# Editing a nanobody against the growth inhibitor PemK

The starting design is a 126-residue nanobody modelled against the growth inhibitor PemK from Pseudonocardiales, where it sits across a loop and a neighbouring helix.

Target sequence: MRRGELWRSPSSIRDRVVLLVTSQTLIDQGVTMLYAVEATADDPGPSLLTIPVLVAGQQHWLNIQRGLTRVYRGNLTESYGMAGPAVLEQLDALLRVALDL

Starting nanobody: QVQLQESGGGLVAAGGSLRLSCAASGNNLRIGPMGWYRQAPGKERELVASISGDGTPNYADSVKGRFTISRDNAKNTVYLAMASLKPEDTAVYYCAAVALIYDDSGRRSRPPKLYWGQGTQVTVSS

Modelled complex:
Amino acid sequence: MRRGELWRSPSSIRDRVVLLVTSQTLIDQGVTMLYAVEATADDPGPSLLTIPVLVAGQQHWLNIQRGLTRVYRGNLTESYGMAGPAVLEQLDALLRVALDL
Amino acid sequence: QVQLQESGGGLVAAGGSLRLSCAASGNNLRIGPMGWYRQAPGKERELVASISGDGTPNYADSVKGRFTISRDNAKNTVYLAMASLKPEDTAVYYCAAVALIYDDSGRRSRPPKLYWGQGTQVTVSS
């Protein structure tokens, strides 16, 4: 399990894909709560706070405004692998814009 | 210092075309997402087109099929080609971009920020 990895995160309400943003140090320490950004298959329209990403070859969008969330480690069921380095760089920049860091 | 400069606005007859440009300037600059907002009198500012750092465009429904956003990363410039213009497209058009500034060693020297241009007027006569 790595920071920047896309995971399936099913819930009682809906089946979701999330990108892990919790630091690798905390992930390695076995923390049960992880910060993540949801990747949705629905096109959100124009935005400066969304990032296009492929999940198992299917177009998704990471949405900073609506998709910043927490997930339980135990609820993650399937890895789709790492988001590419360009996606991760855009994500870092947009999270910093959104959070004023 | 990052600055965004729009150009290409003006008066055009309905059914006509215009091409807006927005150039970002600054040293050691990398531009992430860029977009075009517009604001008509008495209305809220609306994002009509966006383009991601990798060049993926997106459009508001009101302009789909008529407007095309593109970017030239070598010039740090975004374009908005507007065709089939209607009187309701009349607005001040603003360029916006997320920008990252790096030092000479390639480390980020300032927090990423959203930057705005000063706006360019587009007027579509009936």

Numbering runs sequentially along each chain, with no antibody scheme. The binder's CDR2 and nearby framework cover the target loop around Pro46, Ser47 and Leu48, while CDR1 and CDR3 meet the target helix bearing Glu89, Ala93, Leu94 and Arg96. All structures here, and all verdicts on binding, are computed rather than measured. Each mutant is made from the best design so far, called the baseline, and compared with it.

## The framework and the helix face

Binder Ala96, in the framework, only grazes target Leu48, and Pro111 in CDR3 only grazes target Leu101. Does the mutant with Ala96Met and Pro111Ala bind more tightly or more loosely than the baseline?

Prediction: More loosely, and both edits are dropped. No reliable binding pose emerges, so contacts cannot explain the result, and neither edit can be singled out.

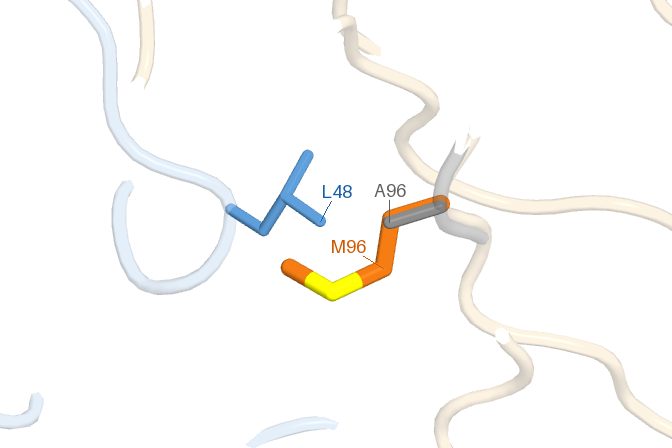
Ala96Met near target Leu48, with the old side chain in gray, the new one in orange and the target in blue. Only one of the repeated predictions is pictured each time, with dashes for its possible hydrogen bonds; some don't hold up in repeat predictions, and the text doesn't count them.

Binder Gly32 in CDR1 makes no lasting contact with the target. Is Gly32Leu deleterious to binding?

Prediction: No, it is advantageous, and it joins the baseline. The leucine rests against target Gln90. Binder Val98 also reaches target Val97, while binder Leu100 leaves target Ala93. The likely benefit is that leucine covers helix surface that glycine cannot reach: even a polar residue like glutamine has a carbon stem to lean on.

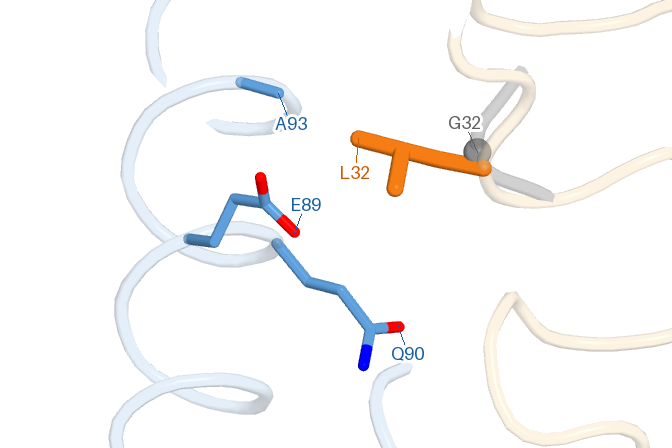
Gly32Leu beside target Glu89, Gln90 and Ala93.

Binder Gly53 in CDR2 just brushes target Gln90. After Gly53Leu, does the binder attach better than before?

Prediction: Yes, it attaches better, and the edit is kept. This leucine also settles against target Gln90, probably filling more empty space beside the helix. Binder Ser50 and Ala60 gain contact with target Ser47 and Pro46 respectively, although binder Asn58 loses its hydrogen bond to the backbone of target Gly45.

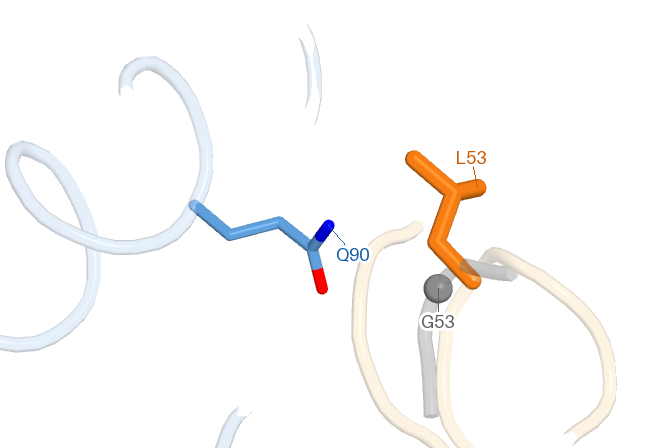
Gly53Leu beside target Gln90.

## CDR3 along the helix

Binder Arg110 in CDR3 has no regular partner on the target. Does the Arg110Asp mutant bind more tightly or more loosely?

Prediction: Neither; it binds about as well, and the baseline stands. The aspartate finds no partner either, which probably explains why reversing this charge matters so little.

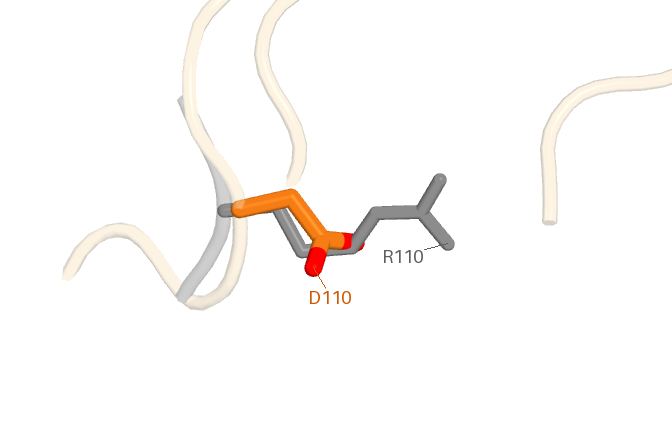
Arg110Asp, with no target residue near enough to draw.

Binder Val98 in CDR3 lies against target Leu94. Is Val98Tyr deleterious?

Prediction: Yes, it is deleterious, so valine stays. The tyrosine spreads over target Leu48, Leu49, Leu94 and Val97, and CDR3 gains further contact with the helix. In CDR1, however, binder Arg30 and Leu32 lose their packing against target Glu89 and Gln90. In this baseline, making room for the ring may cost more elsewhere than it gains locally.

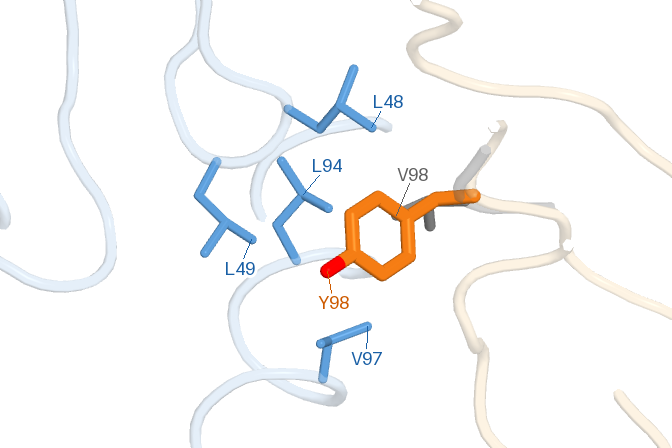
Val98Tyr among target Leu48, Leu49, Leu94 and Val97.

Binder Arg108 in CDR3 sits close to target Arg96, which is also positive. Does the binder attach better after Arg108Glu?

Prediction: Yes, it attaches better, and Glu108 is carried forward. The glutamate forms a salt bridge with target Arg96, while binder Leu100 returns to target Ala93 and binder Pro112 meets target Val97. Turning repulsion into attraction is the likely cause. Unlike the reversal at binder position 110, this one has a charged partner within reach.

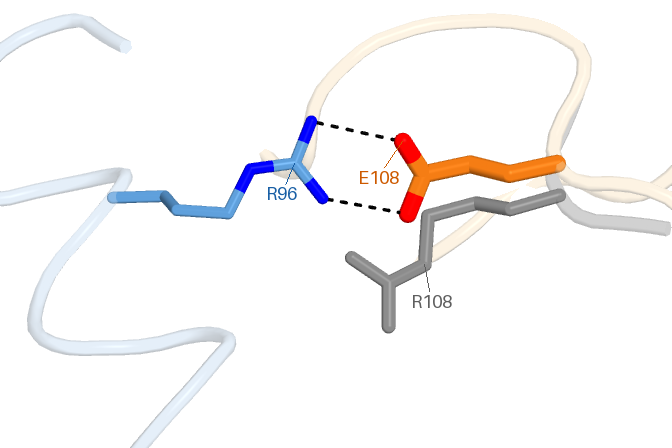
Arg108Glu beside target Arg96.

## CDR2 and its surroundings

Binder Ser50 in CDR2 touches target Pro46 and Ser47 and hydrogen-bonds to the latter's backbone. Does Ser50Phe make binding tighter or looser?

Prediction: Looser, and the edit is discarded. The ring contacts target Pro46, Ser47, Leu48 and Thr50 but cannot supply the hydrogen bond. Contacts also shift farther away: binder Leu32 moves from target Gln90 to Glu89, and binder Leu100 leaves target Ala93. The ring may be too bulky to sit against this loop without displacing the binder.

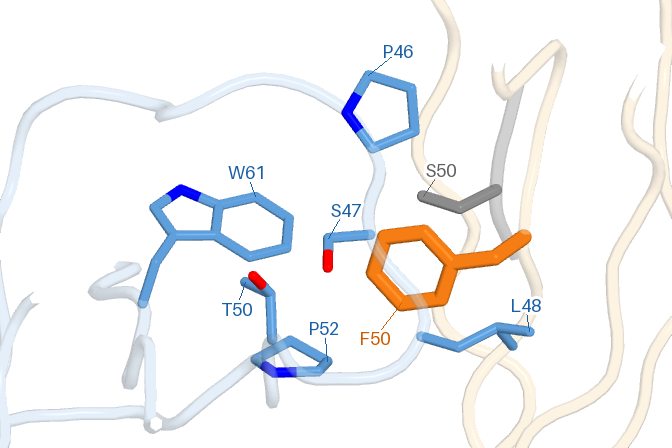
Ser50Phe with target Pro46, Ser47, Leu48, Thr50, Pro52 and Trp61.

Binder Asp54 in CDR2 hardly reaches target Pro52, and framework Ala96 hardly reaches target Leu48. Are Asp54Tyr and Ala96Trp together deleterious?

Prediction: Yes, the pair is deleterious, and neither is kept. The tyrosine meets target Ala86, and the tryptophan meets target Ser47 and Leu48. Meanwhile binder Pro33 loses its packing with target Leu48, as binder Leu47 and Ser50 do with target Ser47. The tryptophan may crowd them off the loop. Both mutants that enlarge binder Ala96 fare worse, but each carries another edit, so the blame is uncertain.

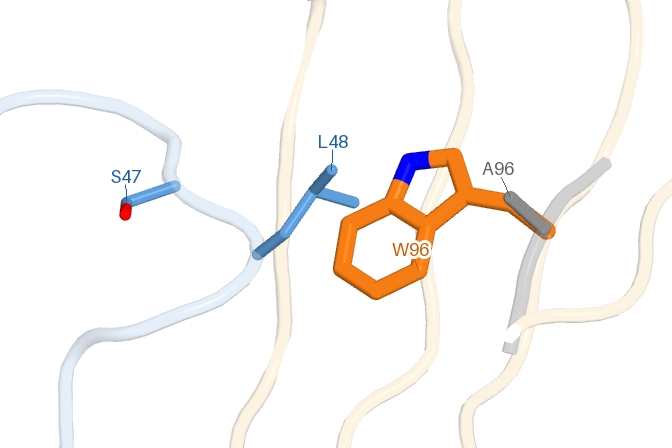
Ala96Trp beside target Ser47 and Leu48.

Binder Thr56 in CDR2 rests on Pro52, in a strand of the target. Does the binder attach better after Thr56Trp?

Prediction: No, it attaches less well, and the baseline is unchanged. The tryptophan keeps target Pro52 and adds Gln59 and Trp61, but binder Ser50 no longer nestles against target Ser47. The large ring may disturb how CDR2 sits on the loop.

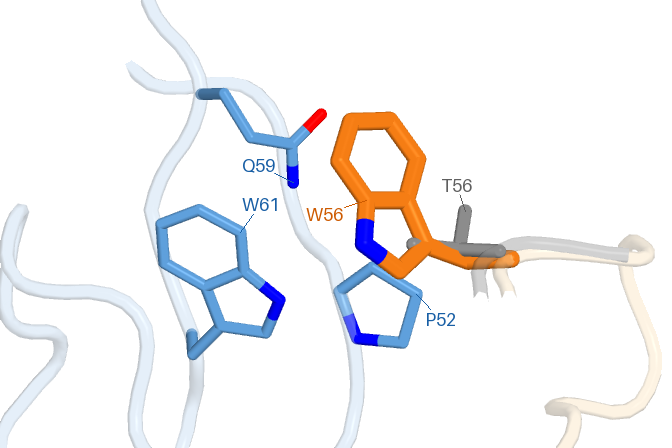
Thr56Trp with target Pro52, Gln59 and Trp61.

Binder Thr56 therefore still lies on target Pro52. Does the Thr56Asn mutant bind more tightly or more loosely?

Prediction: More loosely, so threonine stays. The asparagine retains the contact and adds a hydrogen bond to target Gln59, so the contacts alone do not explain the loss. Perhaps that bond fails to repay the cost of taking a polar amide out of water.

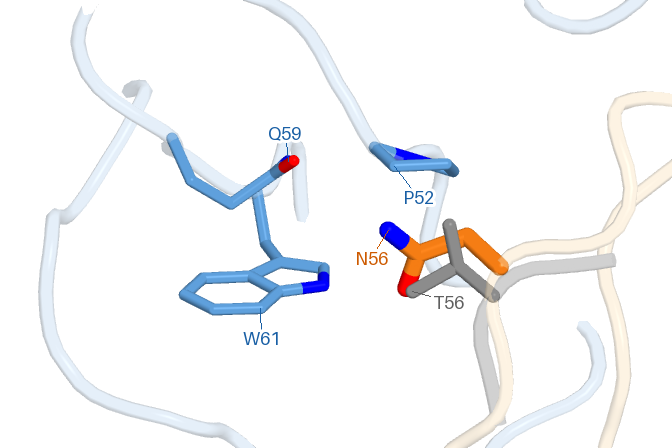
Thr56Asn with target Pro52, Gln59 and Trp61.

Binder Leu53 in CDR2 leans on target Gln90. Is Leu53Lys deleterious?

Prediction: Yes, it is deleterious, and leucine remains. The lysine only skims target Gln90, much as glycine does. This position seems to favor a branched, nonpolar side chain over either a flexible charged one or none at all.

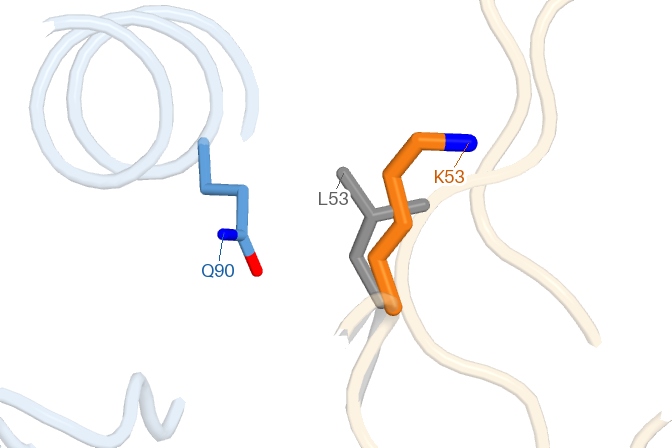
Leu53Lys beside target Gln90.

Binder Ser50 holds target Pro46 and Ser47, with its hydrogen bond to the loop's backbone. Does the binder attach better after Ser50Asn?

Prediction: No, about as before, and serine is retained. The asparagine reproduces both the packing and the hydrogen bond, suggesting that another compact polar residue can do the same job.

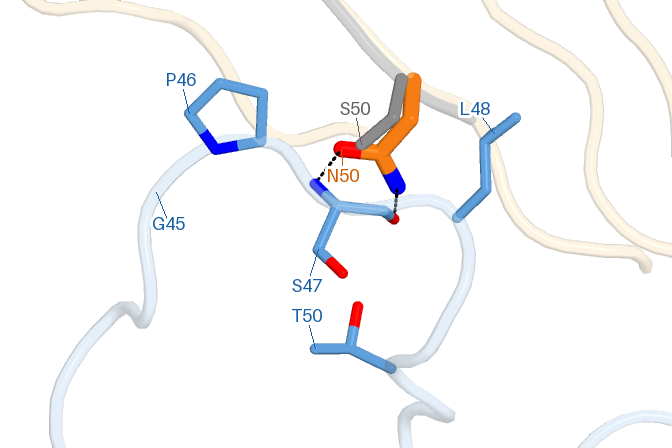
Ser50Asn with target Gly45, Pro46, Ser47, Leu48 and Thr50.

Return to binder Thr56, against target Pro52. Does Thr56Ile tighten or loosen binding?

Prediction: Neither; the mutant binds about as well, and the baseline stands. The isoleucine keeps the same contact. Like threonine, and unlike tryptophan or asparagine, it branches at the first side-chain carbon, so shape may matter more here than the hydroxyl group.

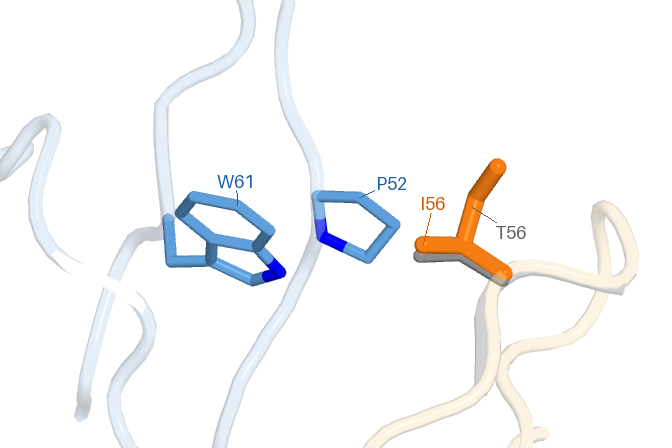
Thr56Ile beside target Pro52 and Trp61.

## Across the target's loop and helix

Binder Pro33 in CDR1 touches target Leu48 and Leu94, while binder Ser50 lies on target Pro46 and Ser47 and bonds to the backbone there. Are Pro33Asn and Ser50Pro together deleterious?

Prediction: No, the pair is neutral, and it is not adopted. The asparagine trades nonpolar packing for hydrogen bonds to the backbone of target Leu48 and Thr50. The new proline covers target Pro46, Ser47 and Leu48 without serine's hydrogen bond, and binder Asn58 regains its bond to target Gly45. Gains and losses plausibly cancel, though the separate effects are unknown.

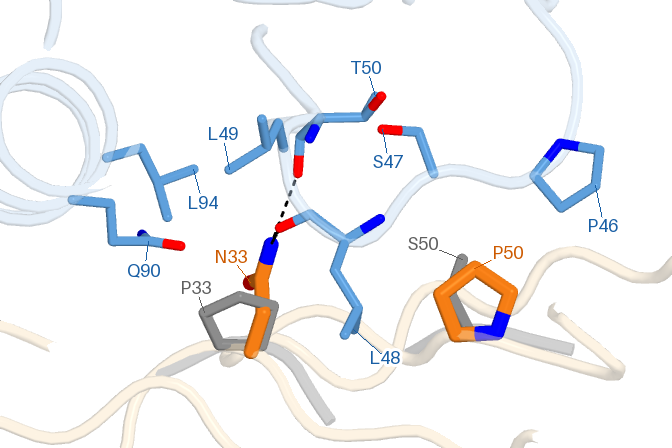
Ser50Pro and Pro33Asn with target Pro46 through Thr50, Gln90 and Leu94.

Binder Lys113 in CDR3 makes only glancing contact with target Val97. Does the binder attach better after Lys113Arg?

Prediction: No, about as before, so lysine stays. The arginine has the same charge and the same marginal contact, so the target probably meets much the same surface.

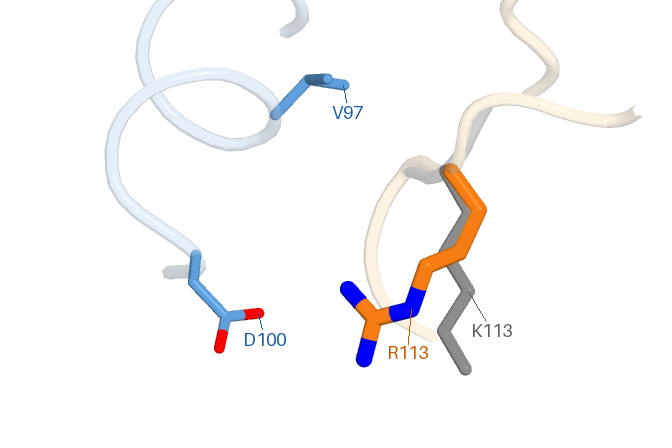
Lys113Arg near target Val97 and Asp100.

Binder Thr56 touches target Pro52, and binder Val98 touches target Leu94. With Thr56Ile and Val98Tyr together, is binding tighter or looser?

Prediction: Tighter than the baseline, and both edits are kept. The isoleucine stays on target Pro52, while the tyrosine spans target Leu48 and Leu49 in the loop and Leu94 and Val97 in the helix. Binder Leu32 shifts from target Gln90 to Glu89, binder Pro33 shifts from target Leu94 to Gln90, and binder Leu53 gains target Ala86.

Thr56Ile alone is neutral, and Val98Tyr alone is harmful in the earlier baseline, although the ring touches the same residues there. Its value therefore seems to depend on binder Ile56, on the Glu108 acquired in between, or on both. This time binder Arg30 stays packed against target Glu89, which may help, but the contacts do not settle the cause.

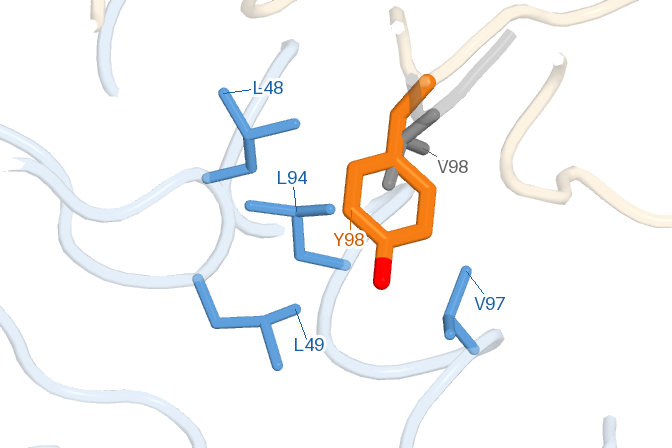
Val98Tyr, made alongside Thr56Ile, among target Leu48, Leu49, Leu94 and Val97.

## The whole interface

The best design carries Gly32Leu, Gly53Leu, Thr56Ile, Val98Tyr and Arg108Glu. It is predicted to bind far better than the starting design, and its interface is modelled with confidence.

Final nanobody: QVQLQESGGGLVAAGGSLRLSCAASGNNLRILPMGWYRQAPGKERELVASISLDGIPNYADSVKGRFTISRDNAKNTVYLAMASLKPEDTAVYYCAAYALIYDDSGRESRPPKLYWGQGTQVTVSS

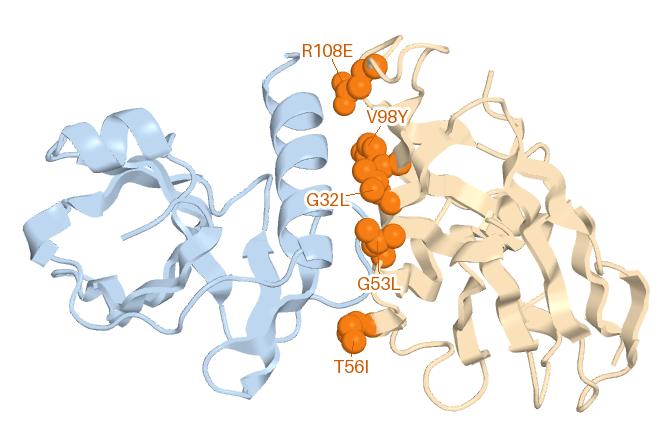
The final complex, with the target in pale blue, the binder in pale orange and side chains that differ from the start as orange spheres.

Along the target helix, the predictions favor leucines at binder positions 32 and 53, covering the surface around target Glu89 and Gln90. They also favor complementary charges: binder Glu108 faces target Arg96, and binder Arg30 keeps its salt bridge with target Glu89. Tyrosine at binder position 98 can cover the nonpolar patch between helix and loop, but it is favored only in the design that also has Ile56 and Glu108.

Against the target loop, binder Leu47 supplies packing, binder Asn58 supplies hydrogen bonds, and binder position 50 suits a compact residue such as serine or asparagine. Over target Pro52, binder position 56 suits threonine or isoleucine.

In the binder, the predictions argue against phenylalanine at 50, lysine at 53, tryptophan or asparagine at 56 and, less certainly, bulk at 96. Touching more of the target is not enough, so judge each larger side chain by what happens across the rest of the interface.